Engineer: The target is the FixH protein from Alistipes: METWTFIISAAALAVSLYTYFAHDRKLKQQERLINSYQLKQLQEEEQANKKADIRAEISQNTKGPRTLRIWNNGRAVARNIRVEGLDVEGLIVMNDEIFPYEIMNPQDDAELKLYLTIGCPQKLTLKLIWDDESGQDNVTTKVITL

The starting binder is: HSKFYDFFKREVEELEREMERVPPSERAYHIKPKAEQVLANIEAYLEESEEPEENIRMAMEEMVRDLRRLIREAAQ

Predicted structure:
């Protein structure tokens, strides 16, 4: 009779210890998964913090000059910003002497005025080139409808 | 010589040549919209430009008057 009490108590203790360590192991596994996900997120944010993102947009004016807005949609400062593709027939650009644009902070912009004739192409392919912390001569291409 | 003056002058001269080639019945369709675009460009340039020389400004204002005449004639 008393041996049954010790056996039951020993089994209960063993089960309690097992469930405690099994639960602790599962919690540590979940913690490792969360930490690896957080590390990946921090690495992605660190890479994003090194990159500028130079974009271009044109006004939808139907009369008179168009406004070409160039801005930095990234997290890093963009330097030495250059624009290619504006030397086409039937197009003359005002304020293009600001290029190369020396420094454009995140969310900063610059504007150009585009004066166009009827003979100007309907679409313009711009090549945007800049330097940032991630590298030099970063390039993006934007097709703009005039 | 200003690059903008030369650009706009060529545009006005082309419209004048086109006016001679296009039959009167089609001028409002083909010439008037083009002339209005060039007019808007010149007027915007004169308003926004800080430094055109007085002689260039006066010559561009003459182009504006010429364009307004062309628009009236194309609408007839």
């Amino acid at each position: 009779m008393e041996t049954w009490t010790f056996i039951i108590s020993a089994a209960a203790l063993a089960v309690s210890l097992y469930t405690y360590f099994a639960h602790d192991r599962k919690l540590k596994q979940q913690e490792r998964l969360i930490n690896s996900y957080q590390l990946k997120q921090l690495q992605e944010e660190e890479q994003a913090n090194k990159k500028a993102d130079i974009r271009a947009e044109i006004s939808q004016n139907t009369k008179g000059p168009r406004t070409l807005r160039i801005w930095n949609n990234g997290r890093a400062v963009a330097r030495n910003i250059r624009v290619e593709g504006l030397d086409v027939e039937g197009l003359i650009v005002m304020n293009d002497e600001i290029f190369p644009y020396e420094i454009m902070n995140p969310q900063d912009d610059a504007e150009l005025k585009l004066y166009l004739t009827i003979g100007c192409p309907q679409k313009l392919t711009l090549k945007l080139i800049w330097d940032d912390e991630s590298g030099q001569d970063n390039v993006t291409t934007k097709v703009i409808t005039l | 010589h200003s690059k903008f003056y030369d650009f706009f002058k060529r545009e006005v001269e082309e419209l004048e040549r086109e006016m001679e080639r296009v039959p009167p019945s089609e001028r409002a369709y083909h010439i008037k919209p083009k002339a209005e675009q060039v007019l808007a460009n010149i007027e915007a340039y004169l308003e926004e430009s800080e430094e055109p020389e007085e002689n260039i400004r006066m010559a561009m204002e003459e182009m504006v008057r010429d364009l307004r005449r062309l628009i009236r004639e194309a609408a007839q």

Analyst: All structures and outcomes here are computed predictions about the interface, not measurements.

Engineer: What happens to affinity when A40S+A44Q is introduced into the binder's second helix? Ala40 grazes target Gly64, and Ala44 rests against target Pro65.

Analyst: Predicted affinity falls, so the starting sequence remains the working design. The candidate has no reliable placement on the target. Larger, polar side chains may fit poorly against this target loop, but neither mutation can be blamed individually.

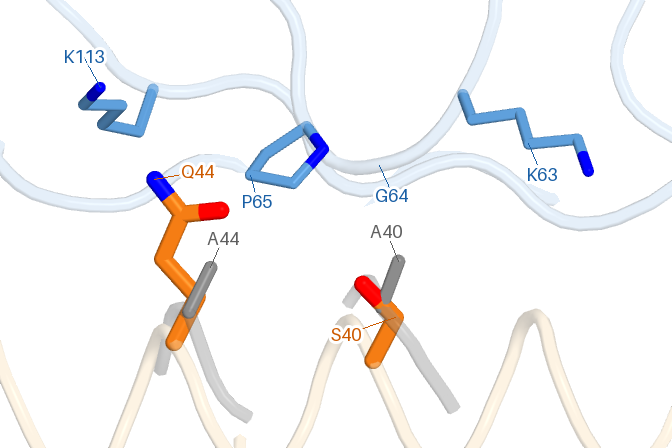
A40S+A44Q beside target Lys63, Gly64 and Pro65, with old side chains gray, new ones orange and target residues blue. The close-ups each come from a single predicted structure, whose polar contacts are dashed; a bond that most other predictions lack is treated as absent in the text.

Engineer: How would Q37N change the interaction? Binder Gln37, in helix 2, only brushes target Leu116.

Analyst: It likely wouldn't change predicted binding, and it is not kept. Asn37, one carbon shorter, hydrogen-bonds to the backbone of target Leu116. That bond may only repay the cost of taking the polar groups out of water.

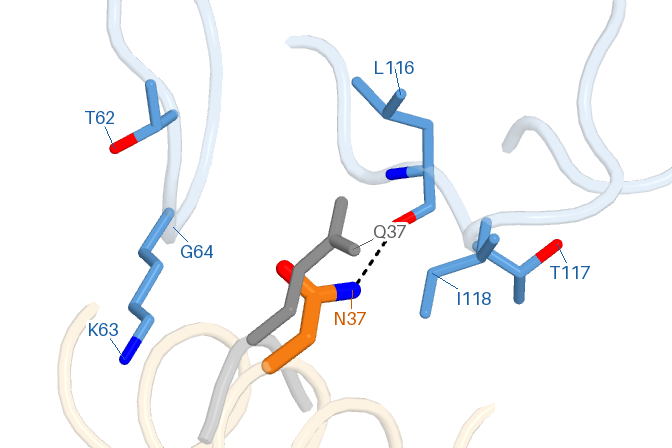
Q37N near target Gly64, Leu116 and Thr117.

Engineer: I need a binder at least as good as the working design. Does F4W+Q37Y clear that bar? Besides replacing Gln37, it changes Phe4 in helix 1, which lies against target Ile92, Val93, Met94 and Tyr115.

Analyst: No, it is predicted to fall far short. No dependable bound arrangement emerges. Both side chains grow, so crowding is a plausible cause, at either position or both.

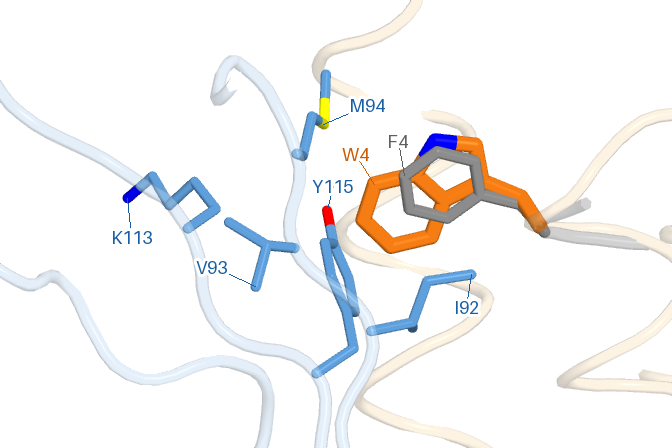
F4W laid onto the earlier design's pose, near target Ile92, Met94 and Tyr115.

Engineer: What consequence does F4V+N41Y have? Binder Phe4 covers that same patch of target strands. Asn41, in helix 2, contacts target Gly64 and Tyr115 and hydrogen-bonds to the target's Leu116 backbone.

Analyst: Modelled binding becomes much weaker, and the binder's position is uncertain. Valine lacks the reach of a phenyl ring, and tyrosine is unlikely to reproduce a short amide's bond to the backbone. Either loss could be responsible.

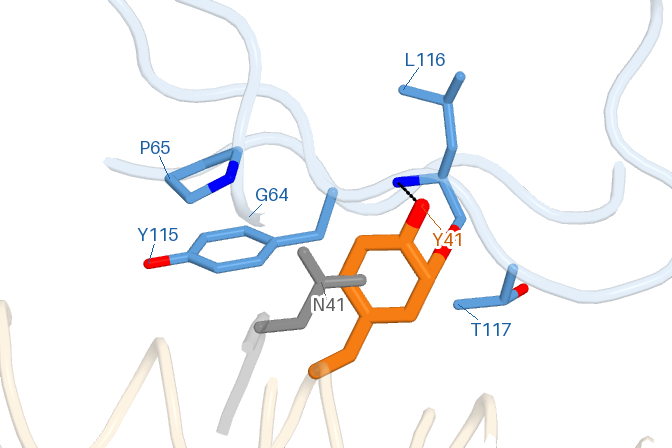
N41Y among target Gly64, Tyr115 and Leu116.

Engineer: Classify the effect of S49Q on binding as increased, decreased or unchanged. Ser49 sits in a binder loop, just within reach of target Met94.

Analyst: Unchanged in the prediction, so serine stays. Gln49 also only skims target Met94, suggesting that a longer polar side chain finds little to hold at this edge.

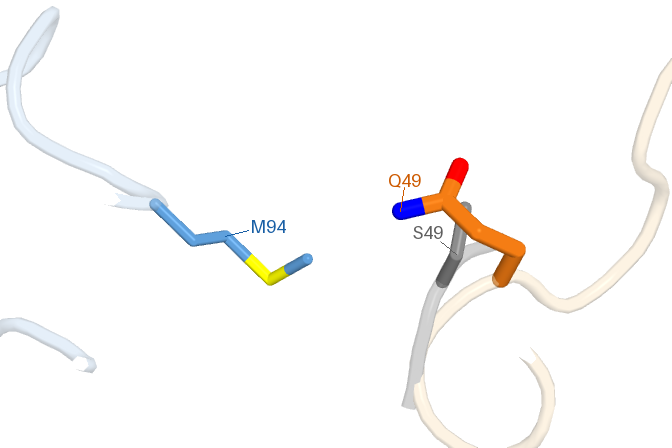
S49Q beside target Met94.

Engineer: Explain what E11Q does to binding. Glu11, in the binder's first helix, leans on target Thr117.

Analyst: It leaves computed binding about the same and is not adopted. Gln11 keeps the contact with target Thr117 and adds a hydrogen bond to it. Removing the charge and gaining that bond apparently brings little at this side-chain length.

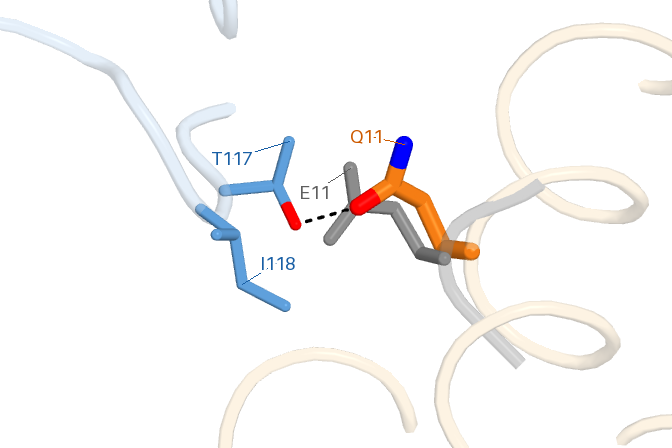
E11Q next to target Thr117 and Ile118.

Engineer: What happens to affinity with E11D, which shortens that same glutamate against target Thr117 but keeps its charge?

Analyst: Predicted affinity rises sharply, and this becomes the working design. Asp11 hydrogen-bonds to target Thr117 and presses against both it and Ile118. Elsewhere, binder Phe7 reaches target Leu116, binder Glu36 forms a salt bridge with target Lys63, and binder Tyr45 gains a backbone hydrogen bond with target Tyr115. Binder Phe4 loses target Val93. Since glutamine also bonded to Thr117, the likelier explanation is that the shorter acid lets both helices settle more snugly.

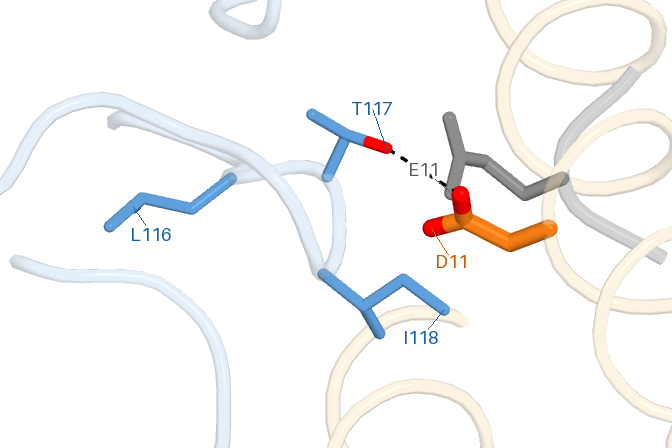
E11D with target Leu116, Thr117 and Ile118.

Engineer: How would F4Y change the interaction? Binder Phe4 now sits on target Ile92, Met94 and Tyr115.

Analyst: It is predicted to weaken it greatly, so phenylalanine stays. Tyr4 holds target Ile92 and Met94 but loses Tyr115. Binder Lys3 also leaves target Ile92, and binder Phe7 leaves target Gly90 and Leu91. In this particular design, making room for the hydroxyl may displace the start of helix 1.

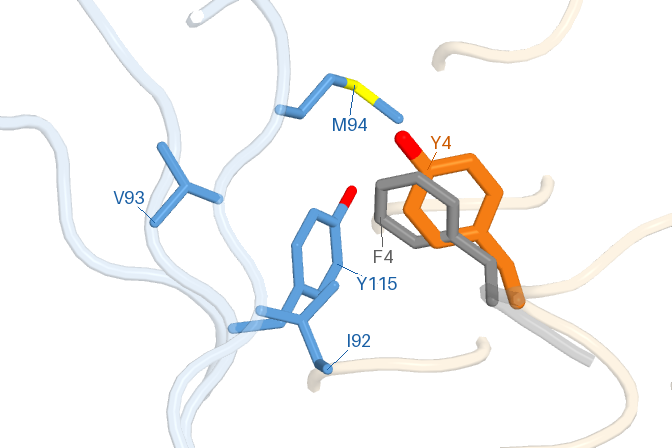
F4Y near target Ile92, Met94 and Tyr115.

Engineer: Is Q37N+A40G at least as good as the working design? Binder Gln37 lightly touches target Gly64, Leu116 and Thr117, while Ala40 now rests on target Lys63.

Analyst: Yes, it surpasses it in the prediction, and both mutations are carried forward. Asn37 hydrogen-bonds to the backbones of target Gly64 and Leu116, while Gly40 just skirts target Gly64 and Pro65. Target Ile118 gains a bond from binder Asp11 to its backbone and a contact with binder Glu14. Binder Lys3 loses target Ile92, and Phe7 loses target Gly90 and Leu91.

Q37N alone made no difference earlier, so the amide may need the room left by Gly40, or the fit that came with Asp11, to bridge the two target segments. Glycine could also help by itself.

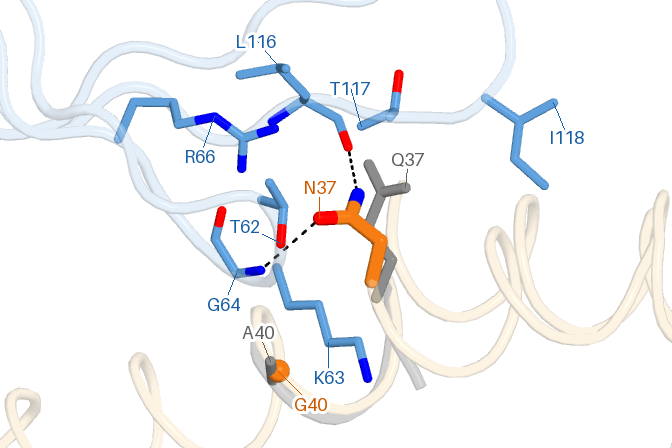
Q37N+A40G near target Lys63, Gly64, Arg66 and Leu116.

Engineer: What consequence does F7L have? Binder Phe7, in helix 1, now lies against only target Ile92.

Analyst: Essentially none is predicted, and the working design stands. Leu7 still meets target Ile92, although binder Tyr45 loses target Met94. An aromatic ring seems unnecessary at position 7.

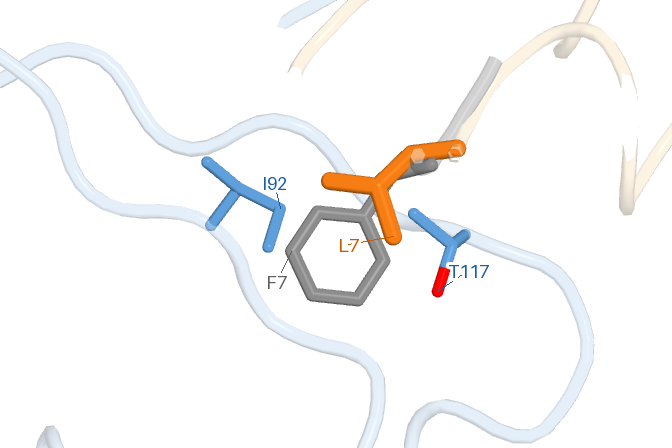
F7L with target Ile92 and Thr117.

Engineer: How would you classify F7A+N37M? It removes the binder ring on target Ile92 and the amide bonded to target Gly64 and Leu116.

Analyst: Expected binding is unchanged, and the pair is not kept. Ala7 scarcely reaches target Ile92 and Thr117, and Met37 trades the hydrogen bonds for packing against target Leu116. Binder Lys3 regains target Ile92, and binder Val38 meets target Ile118. The new packing may offset the lost bonds, or one mutation may mask the other.

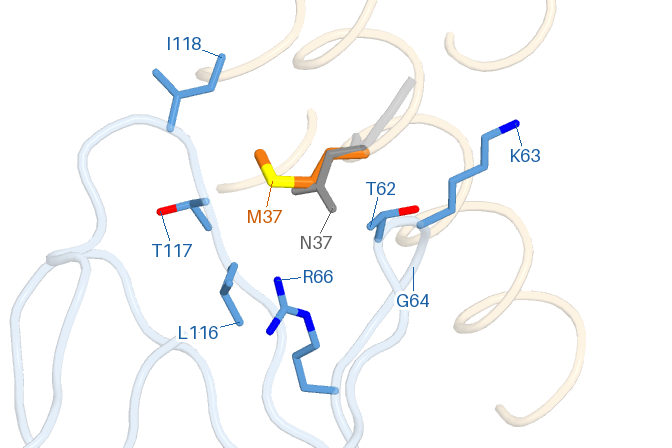
N37M near target Gly64, Arg66 and Leu116.

Engineer: Explain what F4Q+L15E does. Both are in binder helix 1, where Phe4 contacts target Ile92, Met94 and Tyr115, and Leu15 contacts target Ile118.

Analyst: It severely impairs predicted binding, leaving no trustworthy model of the complex. An amide and an acid are costly to bury against hydrophobic side chains, which probably explains the loss, though their shares cannot be separated.

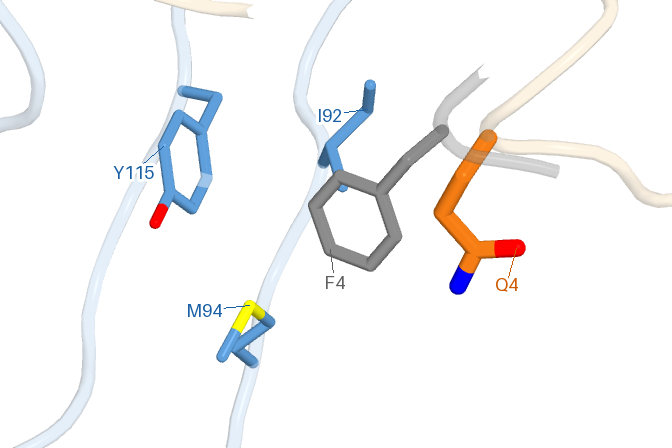
F4Q beside target Ile92, Met94 and Tyr115.

Engineer: What happens to affinity with F7A+E18A? Binder Phe7 touches target Ile92, while Glu18, further along helix 1, has no lasting target contact.

Analyst: Computed affinity rises, and this candidate becomes the working design. Ala7 only grazes target Ile92 and Thr117, Ala18 makes no steady contact, and binder Lys3 returns to target Ile92. These contacts do not really explain the gain. Alanine favors helices, and less bulk at position 7 might ease the fit, but neither mutation is isolated.

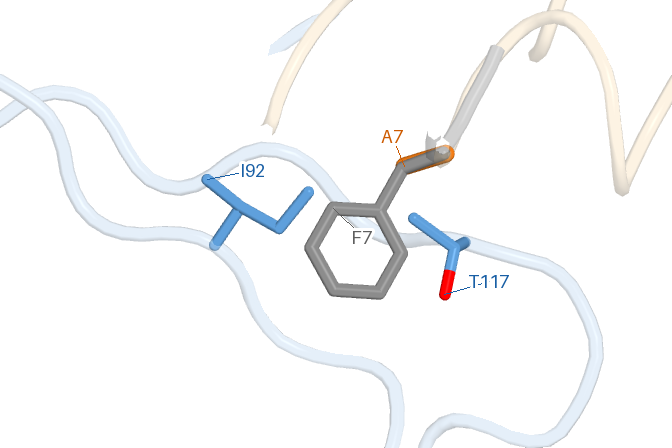
F7A with target Ile92 and Thr117.

Engineer: How would F4Y+E50G change the interaction? Binder Phe4 still covers target Ile92, Met94 and Tyr115, and Glu50, in a binder loop, has no steady target partner.

Analyst: It likely wouldn't change modelled binding, so neither mutation is adopted. This time Tyr4 retains all three contacts, while Gly50 makes none that lasts. The binder has changed since tyrosine cost so much, and the smaller Ala7, one helical turn away, may now give it room. A contribution from E50G cannot be excluded.

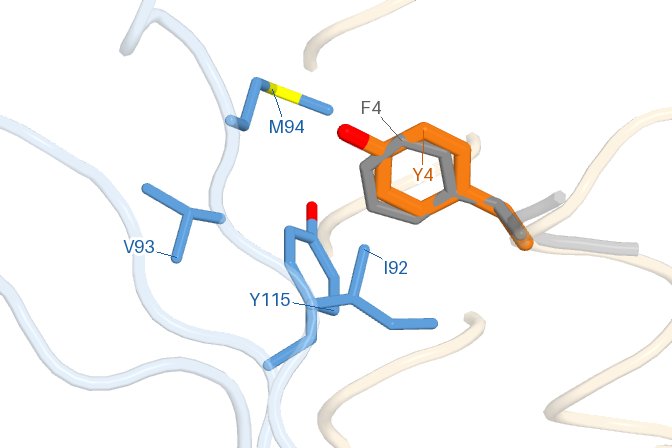
F4Y beside target Ile92, Val93, Met94 and Tyr115.

Engineer: Does K3Q+F4Y clear the bar set by the working design? Binder Lys3 lies on target Ile92, next to Phe4 on its three target partners.

Analyst: Yes, it is predicted to match it, though it does not replace it. Gln3 keeps target Ile92, and Tyr4 keeps target Ile92, Met94 and Tyr115. The contact at position 3 probably relies on side-chain carbons more than on charge.

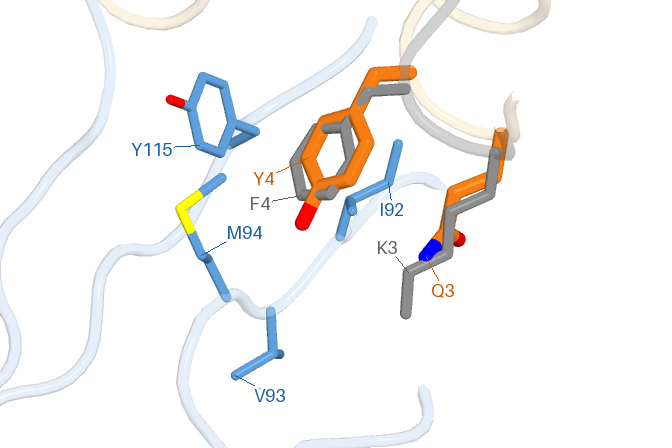
K3Q+F4Y near target Ile92, Met94 and Tyr115.

Engineer: What consequence does F4Y+E61R have? Along with the ring on that target patch, it changes binder Glu61 in helix 3, which has no stable target contact.

Analyst: None to speak of in predicted binding, so the working design stays. Tyr4 preserves the ring's three contacts, and Arg61 gains none. The charge reversal presumably lies too far from the interface to matter.

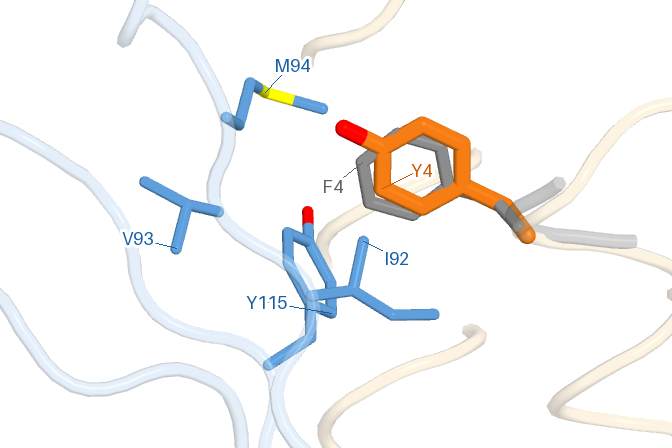
F4Y with target Ile92, Met94 and Tyr115.

Engineer: Is binding increased, decreased or unchanged by F4Y+V64I? Binder Phe4 has the same partners, and binder Val64, in helix 3, has no consistent contact with the target.

Analyst: Unchanged, as computed, and the pair is not kept. Tyr4 again meets target Ile92, Met94 and Tyr115, while binder Ile64 finds no steady target partner. Similar outcomes with different companion mutations suggest that this working design tolerates tyrosine without benefiting from it.

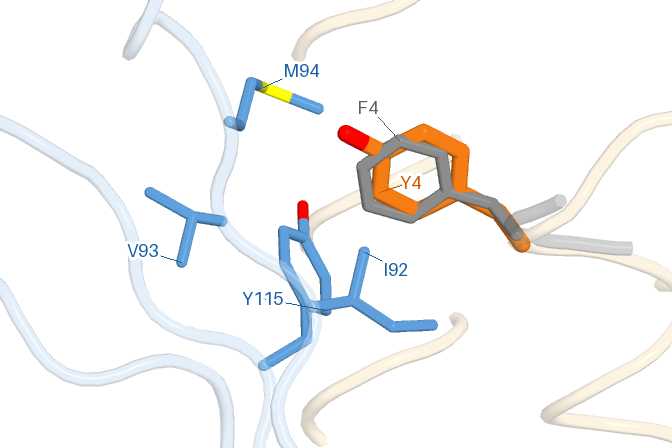
F4Y alongside target Ile92, Val93, Met94 and Tyr115.

Engineer: Which design is best overall?

Analyst: The one carrying F7A+E11D+E18A+Q37N+A40G. It is predicted to bind far better than the start, with a confidently modelled interface. Its sequence is: HSKFYDAFKRDVEELERAMERVPPSERAYHIKPKAENVLGNIEAYLEESEEPEENIRMAMEEMVRDLRRLIREAAQ

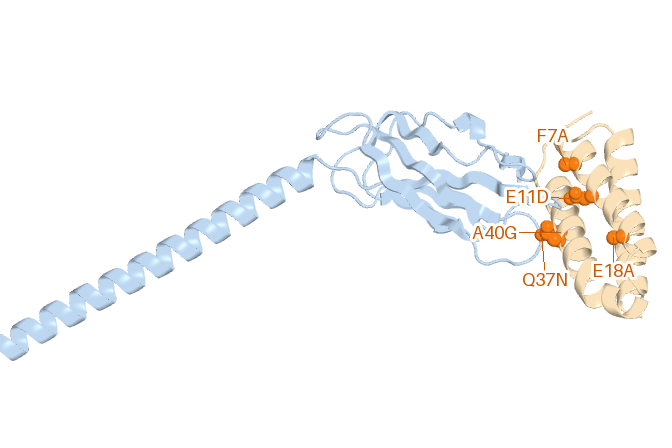
The whole final complex, with the target pale blue, the binder pale orange and side chains that differ from the start as orange spheres.

Engineer: What does this target want from a binder?

Analyst: The predictions favor aromatic cover over the target's strands. Binder Phe4 lies on target Ile92, Met94 and Tyr115, supported by binder Phe8 and Tyr45, while binder Leu15 and Glu14 meet target Ile118.

They also favor short polar side chains near exposed target backbone. Binder Asp11, at target Thr117 and Ile118, is the one large gain traced to a single mutation. Binder Asn37 and Asn41 both bond to the target's Leu116 backbone, and Asn37 also bonds to target Gly64 and Arg66, though methionine there is tolerated alongside F7A. Facing the target loop from Lys63 to Pro65, the favored design has small Gly40 and Ala44, with binder Glu36 pairing with the lysine. Binder position 7 needs no large side chain.

The predictions disfavor the combinations that enlarge binder positions 40 and 44, put tyrosine at 37 or 41, or put an acid at 15. Those that replace Phe4 with tryptophan, valine or glutamine also fare poorly, though all of this evidence comes from paired mutations. Even tyrosine at position 4 depends on the surrounding design, so phenylalanine is the safer predicted choice.